User: The target is a Bet v I/Major latex protein domain-containing protein from Orchidaceae, and the binder is a 65-residue minibinder.
Target sequence: MIKGFLYHELEADVPADDLWEVYGTIRLAKVVMELIPHVILKVEVEEGDGGVGTIIRTSYPPESSGPKYSKQKFVKVDNEKHVKEIQVIEGGLIGLGFSSYLIHFEIIEKEKSISIIKSSILYELKDDHIDVISLASIVPSVHVANSVVKHIKESKI
Starting binder, the first template: MTKEEREGKKALEEVKEFLDSGKPASLEEIQEKARELDELYIKLIEENPDLLEVYYRHVDYLLSR

The two are predicted to dock like this:
């Protein structure tokens, strides 16, 4: 079993509570769908309202080369510490040789209007699937962070 | 094609060539190459968000193999 850890920090001039209203709720799923419309066909809430146990189904375009769907489960939502963990539980990378794929977000207040968005991924990949290891990537999480910051700033102009 | 687009495309082609070569590589070397690719794409999308499409073409290539 191959294990890996990926990490990124973004410092942003937006309040931590504004970021958490997106990251800590179902609203993140809507933002993700709007950010990459050519990659994501549809995002649906199968279960829950944004708390722990919420299940999101993501559908991908049928013409894409990869999986046709994935399911993500919110396994941690800590409103006090601004921590959210999302486990891919079915389809997506789990169908491609990954046995575990955990996405972790933490929002840290540095100052009243300055925050740090910490994004990380902890993954496990079967030894005989090393050829797809670069599918485990922090790039989508970084794009989400940049886009959420942009969205919040555009709402305040 | 901008400089950033050429750099992204070149990096994608280098990763593709590395994976396709069949050359022996340690797990550490492969993981480091993947992290280097991530760092490049992060820099490129900070400069031009439209370059995210280049990243997803790489993803699509890996999935089509």
């Amino acid at each position: 079993m191959i294990k890996g850890f990926l990490y990124h920090e973004l410092e942003a001039d937006v309040p931590a509570d504004d970021l958490w209203e997106v990251y800590g709720t179902i609203r993140l799923a809507k933002v993700v769908m709007e950010l990459i419309p050519h990659v994501i066909l549809k995002v649906e809430v199968e279960e829950g309202d944004g708390g722990v146990g919420t299940i999101i189904r993501t559908s991908y375009p049928p013409e894409s080369s990869g999986p046709k769907y994935s399911k993500q489960k919110f396994v941690k939502v800590d409103n006090e510490k601004h921590v959210k963990e999302i486990q891919v539980i079915e389809g997506g990378l789990i169908g491609l040789g990954f046995s575990s794929y955990l996405i972790h977000f933490e929002i840290i207040e540095k100052e009243k209007s300055i925050s740090i968005i910490k994004s990380s991924i902890l993954y496990e990949l079967k030894d005989d699937h090393i050829d797809v290891i670069s599918l485990a990537s922090i790039v989508p999480s970084v794009h989400v962070a940049n886009s959420v910051v942009k969205h919040i700033k555009e709402s305040k102009i | 094609m901008t400089k950033e687009e050429r750099e992204g495309k070149k990096a994608l082609e280098e990763v593709k060539e590395f994976l396709d070569s069949g050359k022996p590589a340690s797990l550490e070397e492969i993981q480091e190459k993947a992290r280097e690719l991530d760092e490049l794409y992060i820099k490129l999308i900070e400069e031009n968000p439209d370059l995210l499409e280049v990243y997803y073409r790489h993803v699509d290539y890996l999935l089509s193999r």
No laboratory measurements stand behind any of this: structures and binding effects alike are computational predictions. First variant: does Q31V with I45V, both on the binder's helix 2, leave binding intact?

Expert: No, the pair is predicted to impair it, so the template stays. In the template, binder Q31 hydrogen-bonds to the backbone of target K3 and to target Y123, and rests against I133. V31 loses both hydrogen bonds and only grazes I133. V45 still touches target H143, as I45 does. A likely reason is that valine's nonpolar side chain cannot replace glutamine's hydrogen bonds, though the two mutations are not separated here.

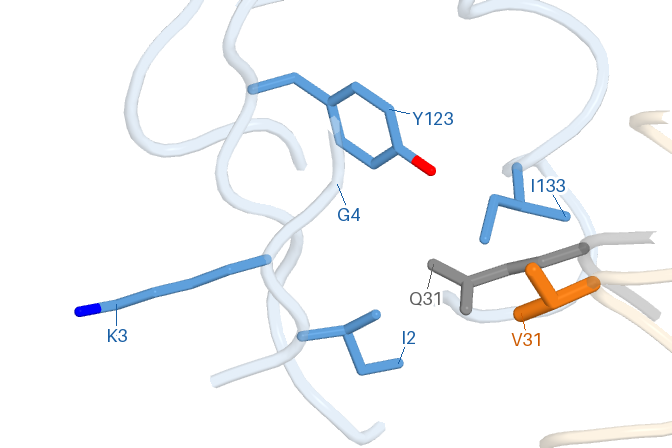
Q31V near target residues I2, K3, G4, Y123 and I133, with the old side chain gray, the new one orange and the target blue. The close-ups each come from a single predicted structure, whose polar contacts are dashed; the text follows the consensus of the predictions, so the two can differ.

User: Briefly: Y55V, on helix 3, and binding?

Expert: Predicted to impair it; the template is unchanged. Y55 hydrogen-bonds to target S137 and lies against S137, V139 and P140. V55 keeps no steady contact with the target. The mutation is alone, so the loss belongs to this position: valine is smaller than tyrosine and has no hydroxyl, which probably costs both the packing and the hydrogen bond.

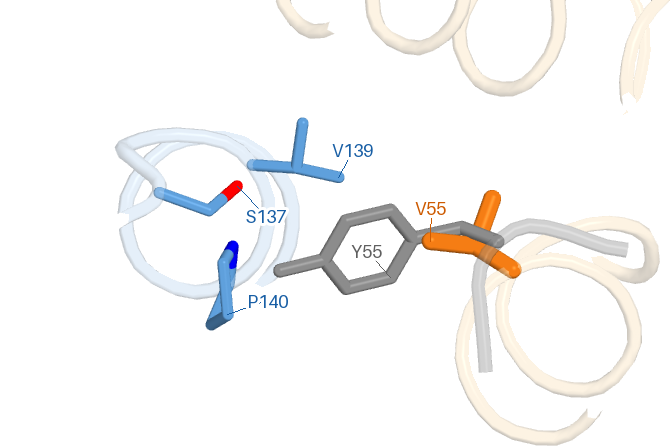
Y55V beside target residues S137, V139 and P140.

User: Does D38I with I45T and L63K favour binding or disfavour it? The first two are on helix 2, the third on helix 3.

Expert: It disfavours it, by a large predicted margin, and the template stays. D38 hydrogen-bonds to target S137 and to the backbone of I138, I45 covers H143, and L63 sits among S65, G66, L96 and L135. The model finds no reliable arrangement for the variant, so its new contacts cannot be read. One plausible factor is that isoleucine cannot make D38's hydrogen bonds, but the three mutations share the blame.

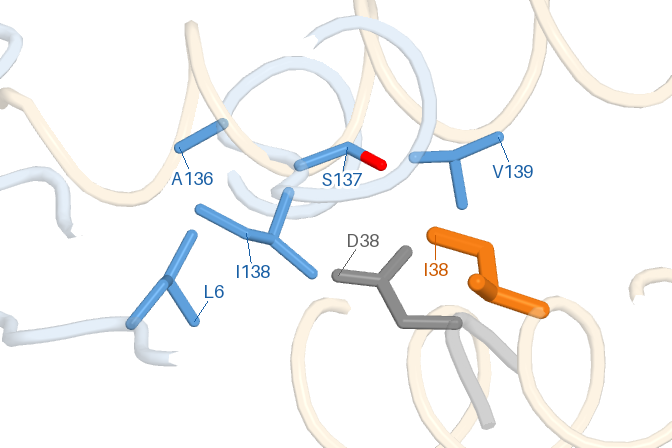
D38I laid onto the earlier design's pose, near target residues L6, A136, S137, I138 and V139.

User: Does L52I with E53K, neighbours on helix 3, leave binding intact?

Expert: Yes, and it is predicted to improve it by a large margin, so both mutations enter the template. L52 touches target I36 and H143; I52 keeps H143 but gives up I36. Position 53 has no steady target contact as either glutamate or lysine. Elsewhere, binder H58 gains a hydrogen bond to target S134, while L63 loses L135. These modest changes do not explain so large a gain, and the pair does not show which mutation matters.

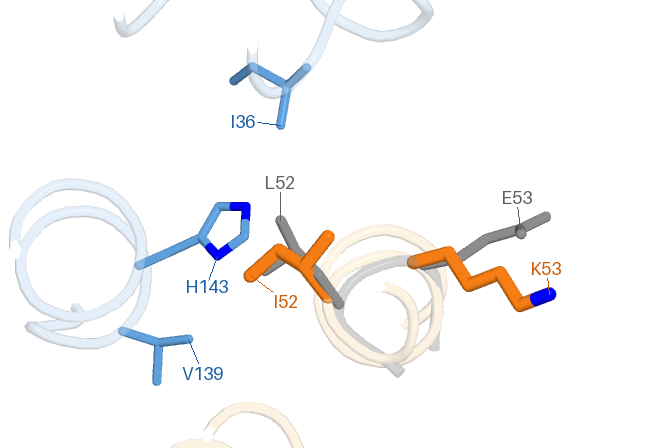
L52I and E53K near target residues I36, V139 and H143.

User: Briefly: L27F, I42T and I52A on that new template, and binding?

Expert: Predicted to impair it severely; the template stays. L27 rests on target I2, I42 on V142 and I52 on H143, the first two from helix 2 and the last from helix 3. The variant has no dependable predicted pose, so no replacement contacts can be described. Threonine is more polar than isoleucine and alanine is smaller, so lost nonpolar packing is a reasonable suspicion, with no way to divide it among the three.

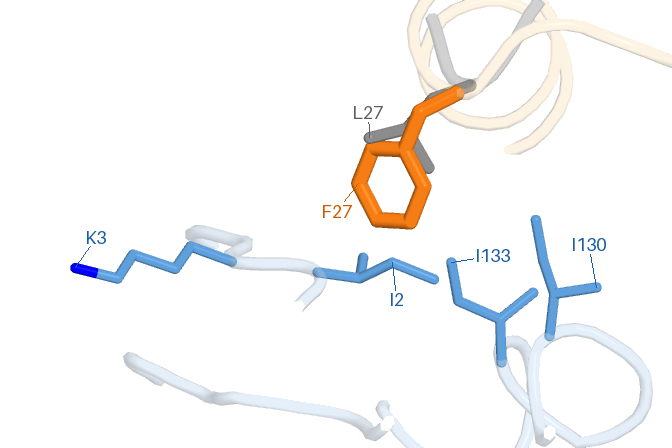
L27F laid onto the earlier design's pose, near target residues I2, K3, I130 and I133.

User: Does E46T, on helix 2, favour binding or disfavour it?

Expert: Neither, it seems: predicted binding is about the same, and the template keeps E46. Glutamate only brushes target N146, whereas T46 hydrogen-bonds to it. That extra hydrogen bond brings no visible benefit, perhaps because this polar spot contributes little either way.

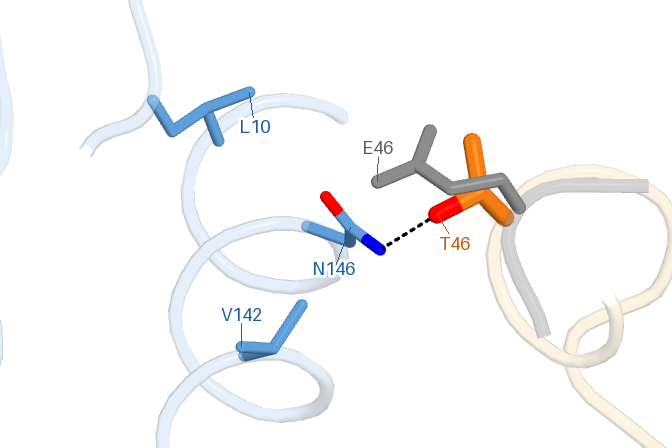
E46T near target residues L10, V142 and N146.

User: Y55V again, now that the template carries I52 and K53: does it leave binding intact?

Expert: No, it is again predicted to impair binding, and Y55 stays. This time V55 still rests on target V139 and P140, but the hydrogen bond to S137 and the contact with that residue are gone. Nearby, Y56 gains P140, H58 gains L135 and D60 gains a hydrogen bond to the backbone of S65, while L62 loses S134 and L63 loses S65 and G66. Because some packing survives at position 55, the missing hydroxyl looks like part of the cost.

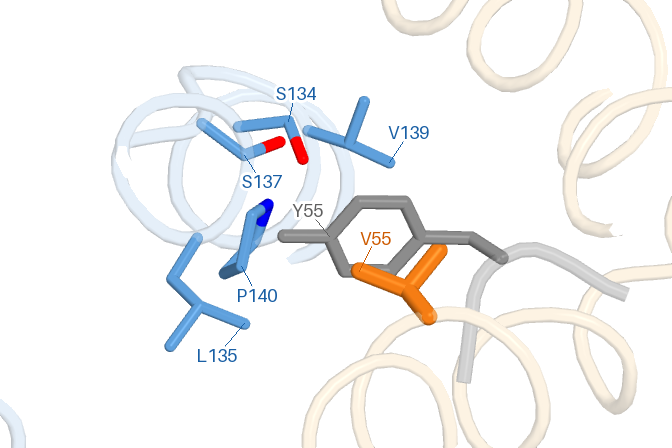
Y55V in the updated template, near target residues S134, L135, S137, V139 and P140.

User: Briefly: S64K, near the end of helix 3, and binding?

Expert: Predicted to improve it, so K64 joins the template. S64 hardly meets target S65, while K64 lies against it. Lysine's longer side chain probably gives it the reach that serine lacks. Binder A34 loses its contact with target S134, evidently an affordable change in the prediction.

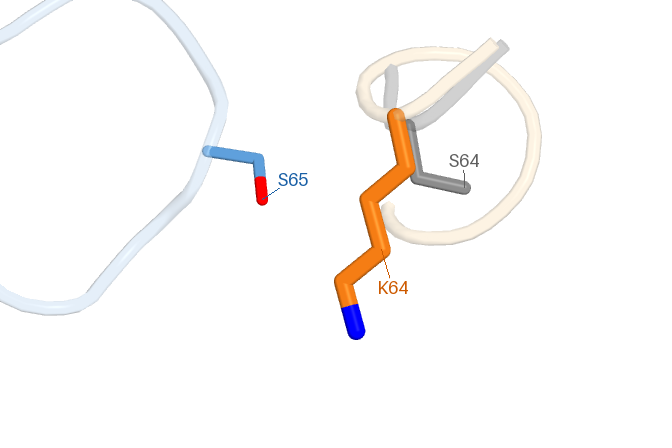
S64K beside target residue S65.

User: Does L37T with I45Y and Y56L favour binding or disfavour it? Positions 37 and 45 are on helix 2, and 56 is on helix 3.

Expert: It disfavours it, with a large predicted loss; the template stays. T37 drops L37's slight contact with target S134. Y45 keeps H143, adds a hydrogen bond to it and reaches N146. L56 still covers V39, as Y56 does. Around them, Y41 loses V139, V59 loses L135 and L63 exchanges L96 for L135, while L27 gains I130. The contacts at the mutated positions do not explain the size of the loss, and a new hydrogen bond clearly does not guarantee a better prediction.

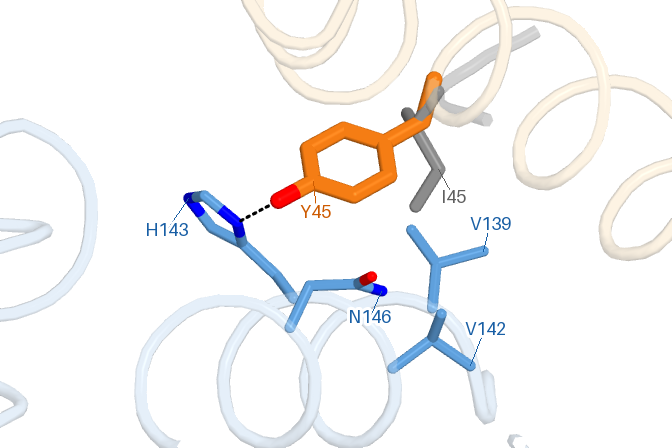
I45Y near target residues V139, V142, H143 and N146.

User: Does Y56S with L63M, both on helix 3, leave binding intact?

Expert: No, it is predicted to impair it, and the template is kept. Y56 rests on target V39; S56 has no steady contact. M63 retains L63's neighbours S65, G66 and L96 and adds L135. L27, I42 and D60 also gain contacts with I130, H8 and S65, while V59 loses L135. Serine is too small to replace tyrosine's packing, which may be the main cost, but the L63M mutation is not tested separately.

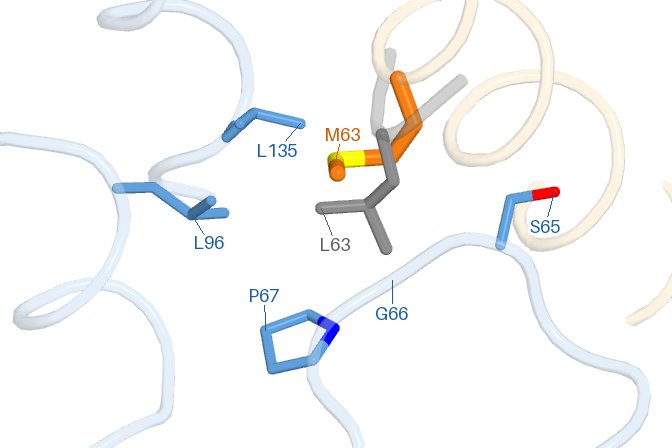
L63M near target residues S65, G66, P67, L96 and L135.

User: Briefly: L12V on helix 1, with Q31R and Y41F on helix 2, and binding?

Expert: Predicted to improve it; all three mutations enter the template. Position 12 has no steady target contact before or after. R31 keeps Q31's hydrogen bonds to the K3 backbone and Y123, and also rests on I133. F41 covers V139 just as Y41 does. L27, A34 and I42 gain I130, S134 and H8, whereas D38 loses its contacts with I138 and its packing on S137. Arginine is long and polar, which suits keeping the hydrogen bonds while adding contact, but the gain belongs to the trio.

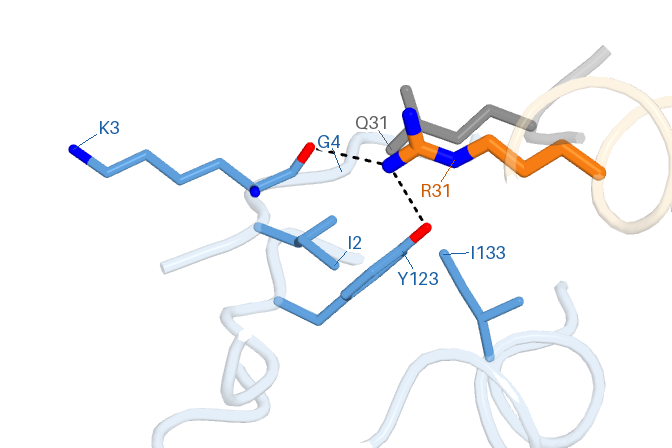
Q31R near target residues I2, K3, G4, Y123 and I133.

User: Does I45V with K64T favour binding or disfavour it?

Expert: It disfavours it in the prediction, so I45 and K64 remain. V45 still touches target V142 and H143, but T64 only skims S65, where K64 lies firmly. L63 loses S65 too. E46 gains a hydrogen bond to H8, and P49 gains one from its backbone to H143, without rescuing the variant. Threonine's shorter reach at position 64 is a possible cause; the smaller valine may also contribute.

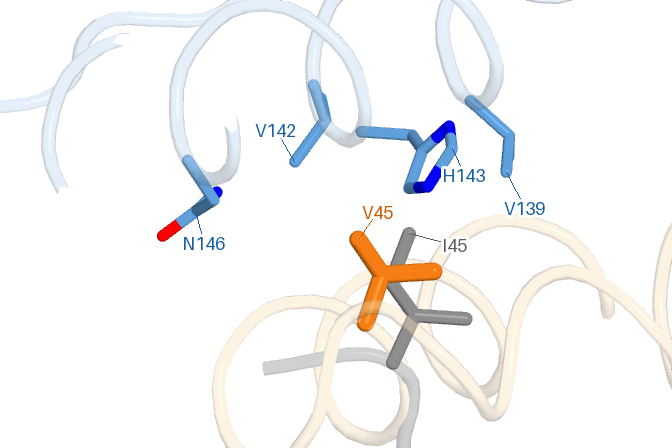
I45V near target residues V139, V142, H143 and N146.

User: Does K53S, on helix 3, leave binding intact?

Expert: Yes, essentially untouched, according to the prediction; the template keeps K53. In this template K53 rests on target H38, and S53 loses that contact. The contact therefore seems to matter little.

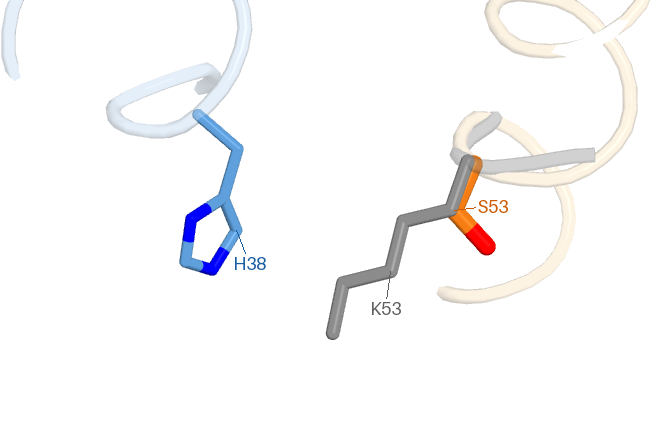
K53S beside target residue H38.

User: Briefly: L62R and K64Y on helix 3, with R65M in the tail, and binding?

Expert: Predicted to impair it badly; the template stays. L62 sits against target S134 and L135, and R62 loses both. The binder also shifts. Y64 leaves S65 for a different group that includes Y101 and I103, with a hydrogen bond to the backbone of L93. M65 moves from a faint touch on D131 to A29, V32, V43 and I56, and its backbone hydrogen-bonds to Q72. Putting charged arginine where leucine packs may help unsettle the original pose, though the three mutations cannot be separated.

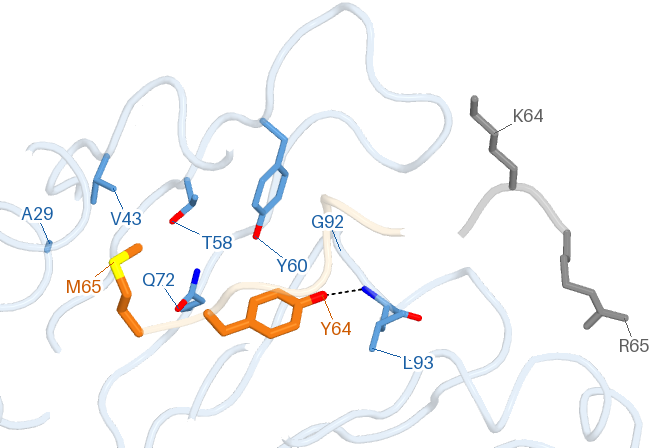
K64Y and R65M, with the old binder laid onto the new pose, near target residues A29, V43, T58, Y60, Q72, G92 and L93.

User: Does I30A with R31Q, on helix 2, and I52Q, on helix 3, favour binding or disfavour it?

Expert: It disfavours it strongly in the prediction, and the template is unchanged. I30 covers target I133; A30 touches I130 instead. Q31 keeps all of R31's listed contacts. Q52 still rests on H143 and adds a hydrogen bond to it. Meanwhile I42 loses H8, I45 loses H143 and Y56 loses P140, though D38 regains S137 and I138. Less nonpolar bulk at positions 30 and 52 is a plausible cause, but the individual shares are unknown.

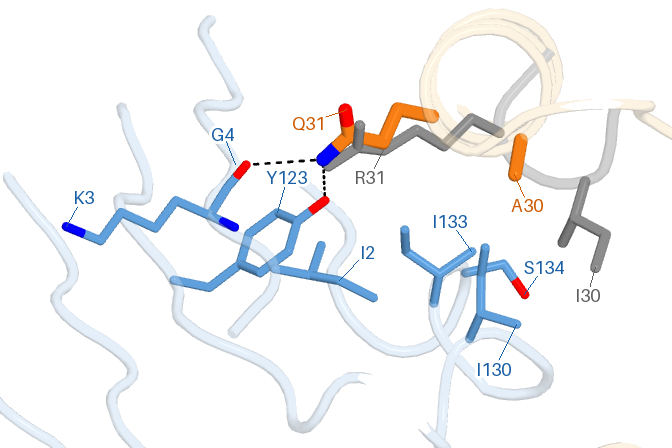
R31Q and I30A near target residues I2, K3, G4, Y123, I130, I133 and S134.

User: Does Y55N with D60Y, both on helix 3, leave binding intact?

Expert: No, it is predicted to impair it severely, and the template stands. Y55 hydrogen-bonds to target S137 and rests on V139 and P140; D60 hydrogen-bonds to S65, both to its side chain and to its backbone. The variant yields no trustworthy pose, so its contacts remain unknown. Losing tyrosine's aromatic bulk and aspartate's charge together may be the problem.

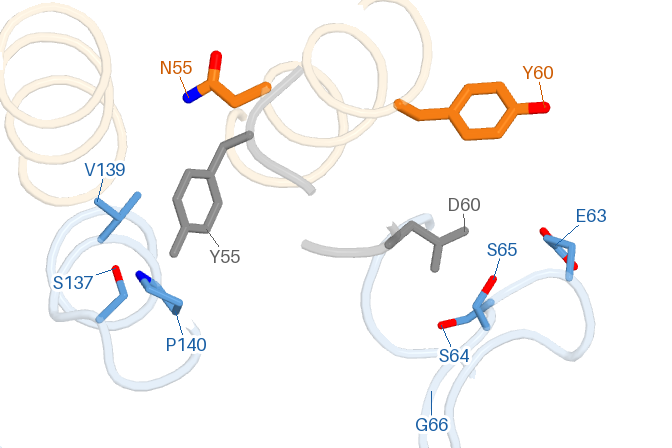
Y55N and D60Y laid onto the earlier design's pose, near target residues E63, S64, S65, G66, S137, V139 and P140.

User: Which design is best overall, then?

Expert: The template carrying L12V, Q31R, Y41F, L52I, E53K and S64K. It is predicted to bind far better than the starting design, with a confidently modelled interface.
Final binder: MTKEEREGKKAVEEVKEFLDSGKPASLEEIREKARELDELFIKLIEENPDLIKVYYRHVDYLLKR

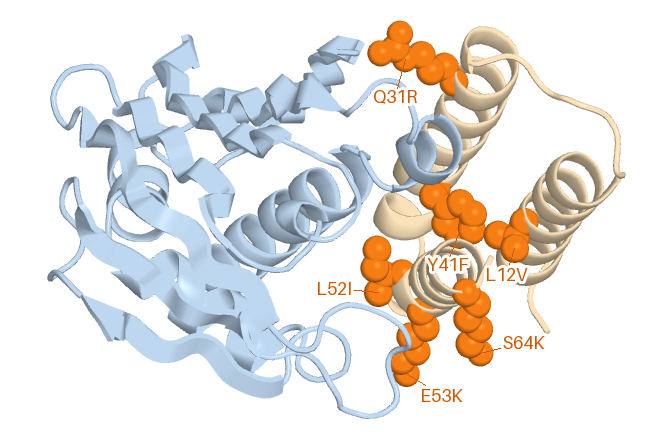
The whole final complex, with the target pale blue, the binder pale orange and the side chains that differ from the start shown as orange spheres.

User: What does this target want from a binder?

Expert: The predictions favor a nonpolar core edged with well-placed polar groups. On helix 2, L27, I30, I42 and I45 cover target I2, I130, I133, H8, V142 and H143, and F41 covers V139. On helix 3, I52 meets H143, while L62 and L63 meet the region around L135. Keep these nonpolar; shrinking them or making them polar appears only in losing combinations, so the cost of each change is uncertain.

Y55 is the clearest single lesson: keep an aromatic side chain with a hydroxyl, since valine alone loses twice. Y56 also seems worth keeping for its contact with V39, though its replacements were never tested alone.

At position 31, favor a long polar side chain that can hydrogen-bond to the K3 backbone and Y123; arginine and glutamine both do so, and valine does not. Keep D38 facing S137 and D60 facing S65, with the caution that their replacements came in combinations. Lysine at position 64 is favored by a single-mutation test. Positions 46 and 53 look more forgiving.

Avoid trading nonpolar packing for an isolated new hydrogen bond, as Y45 and Q52 both gain one in variants that lose badly.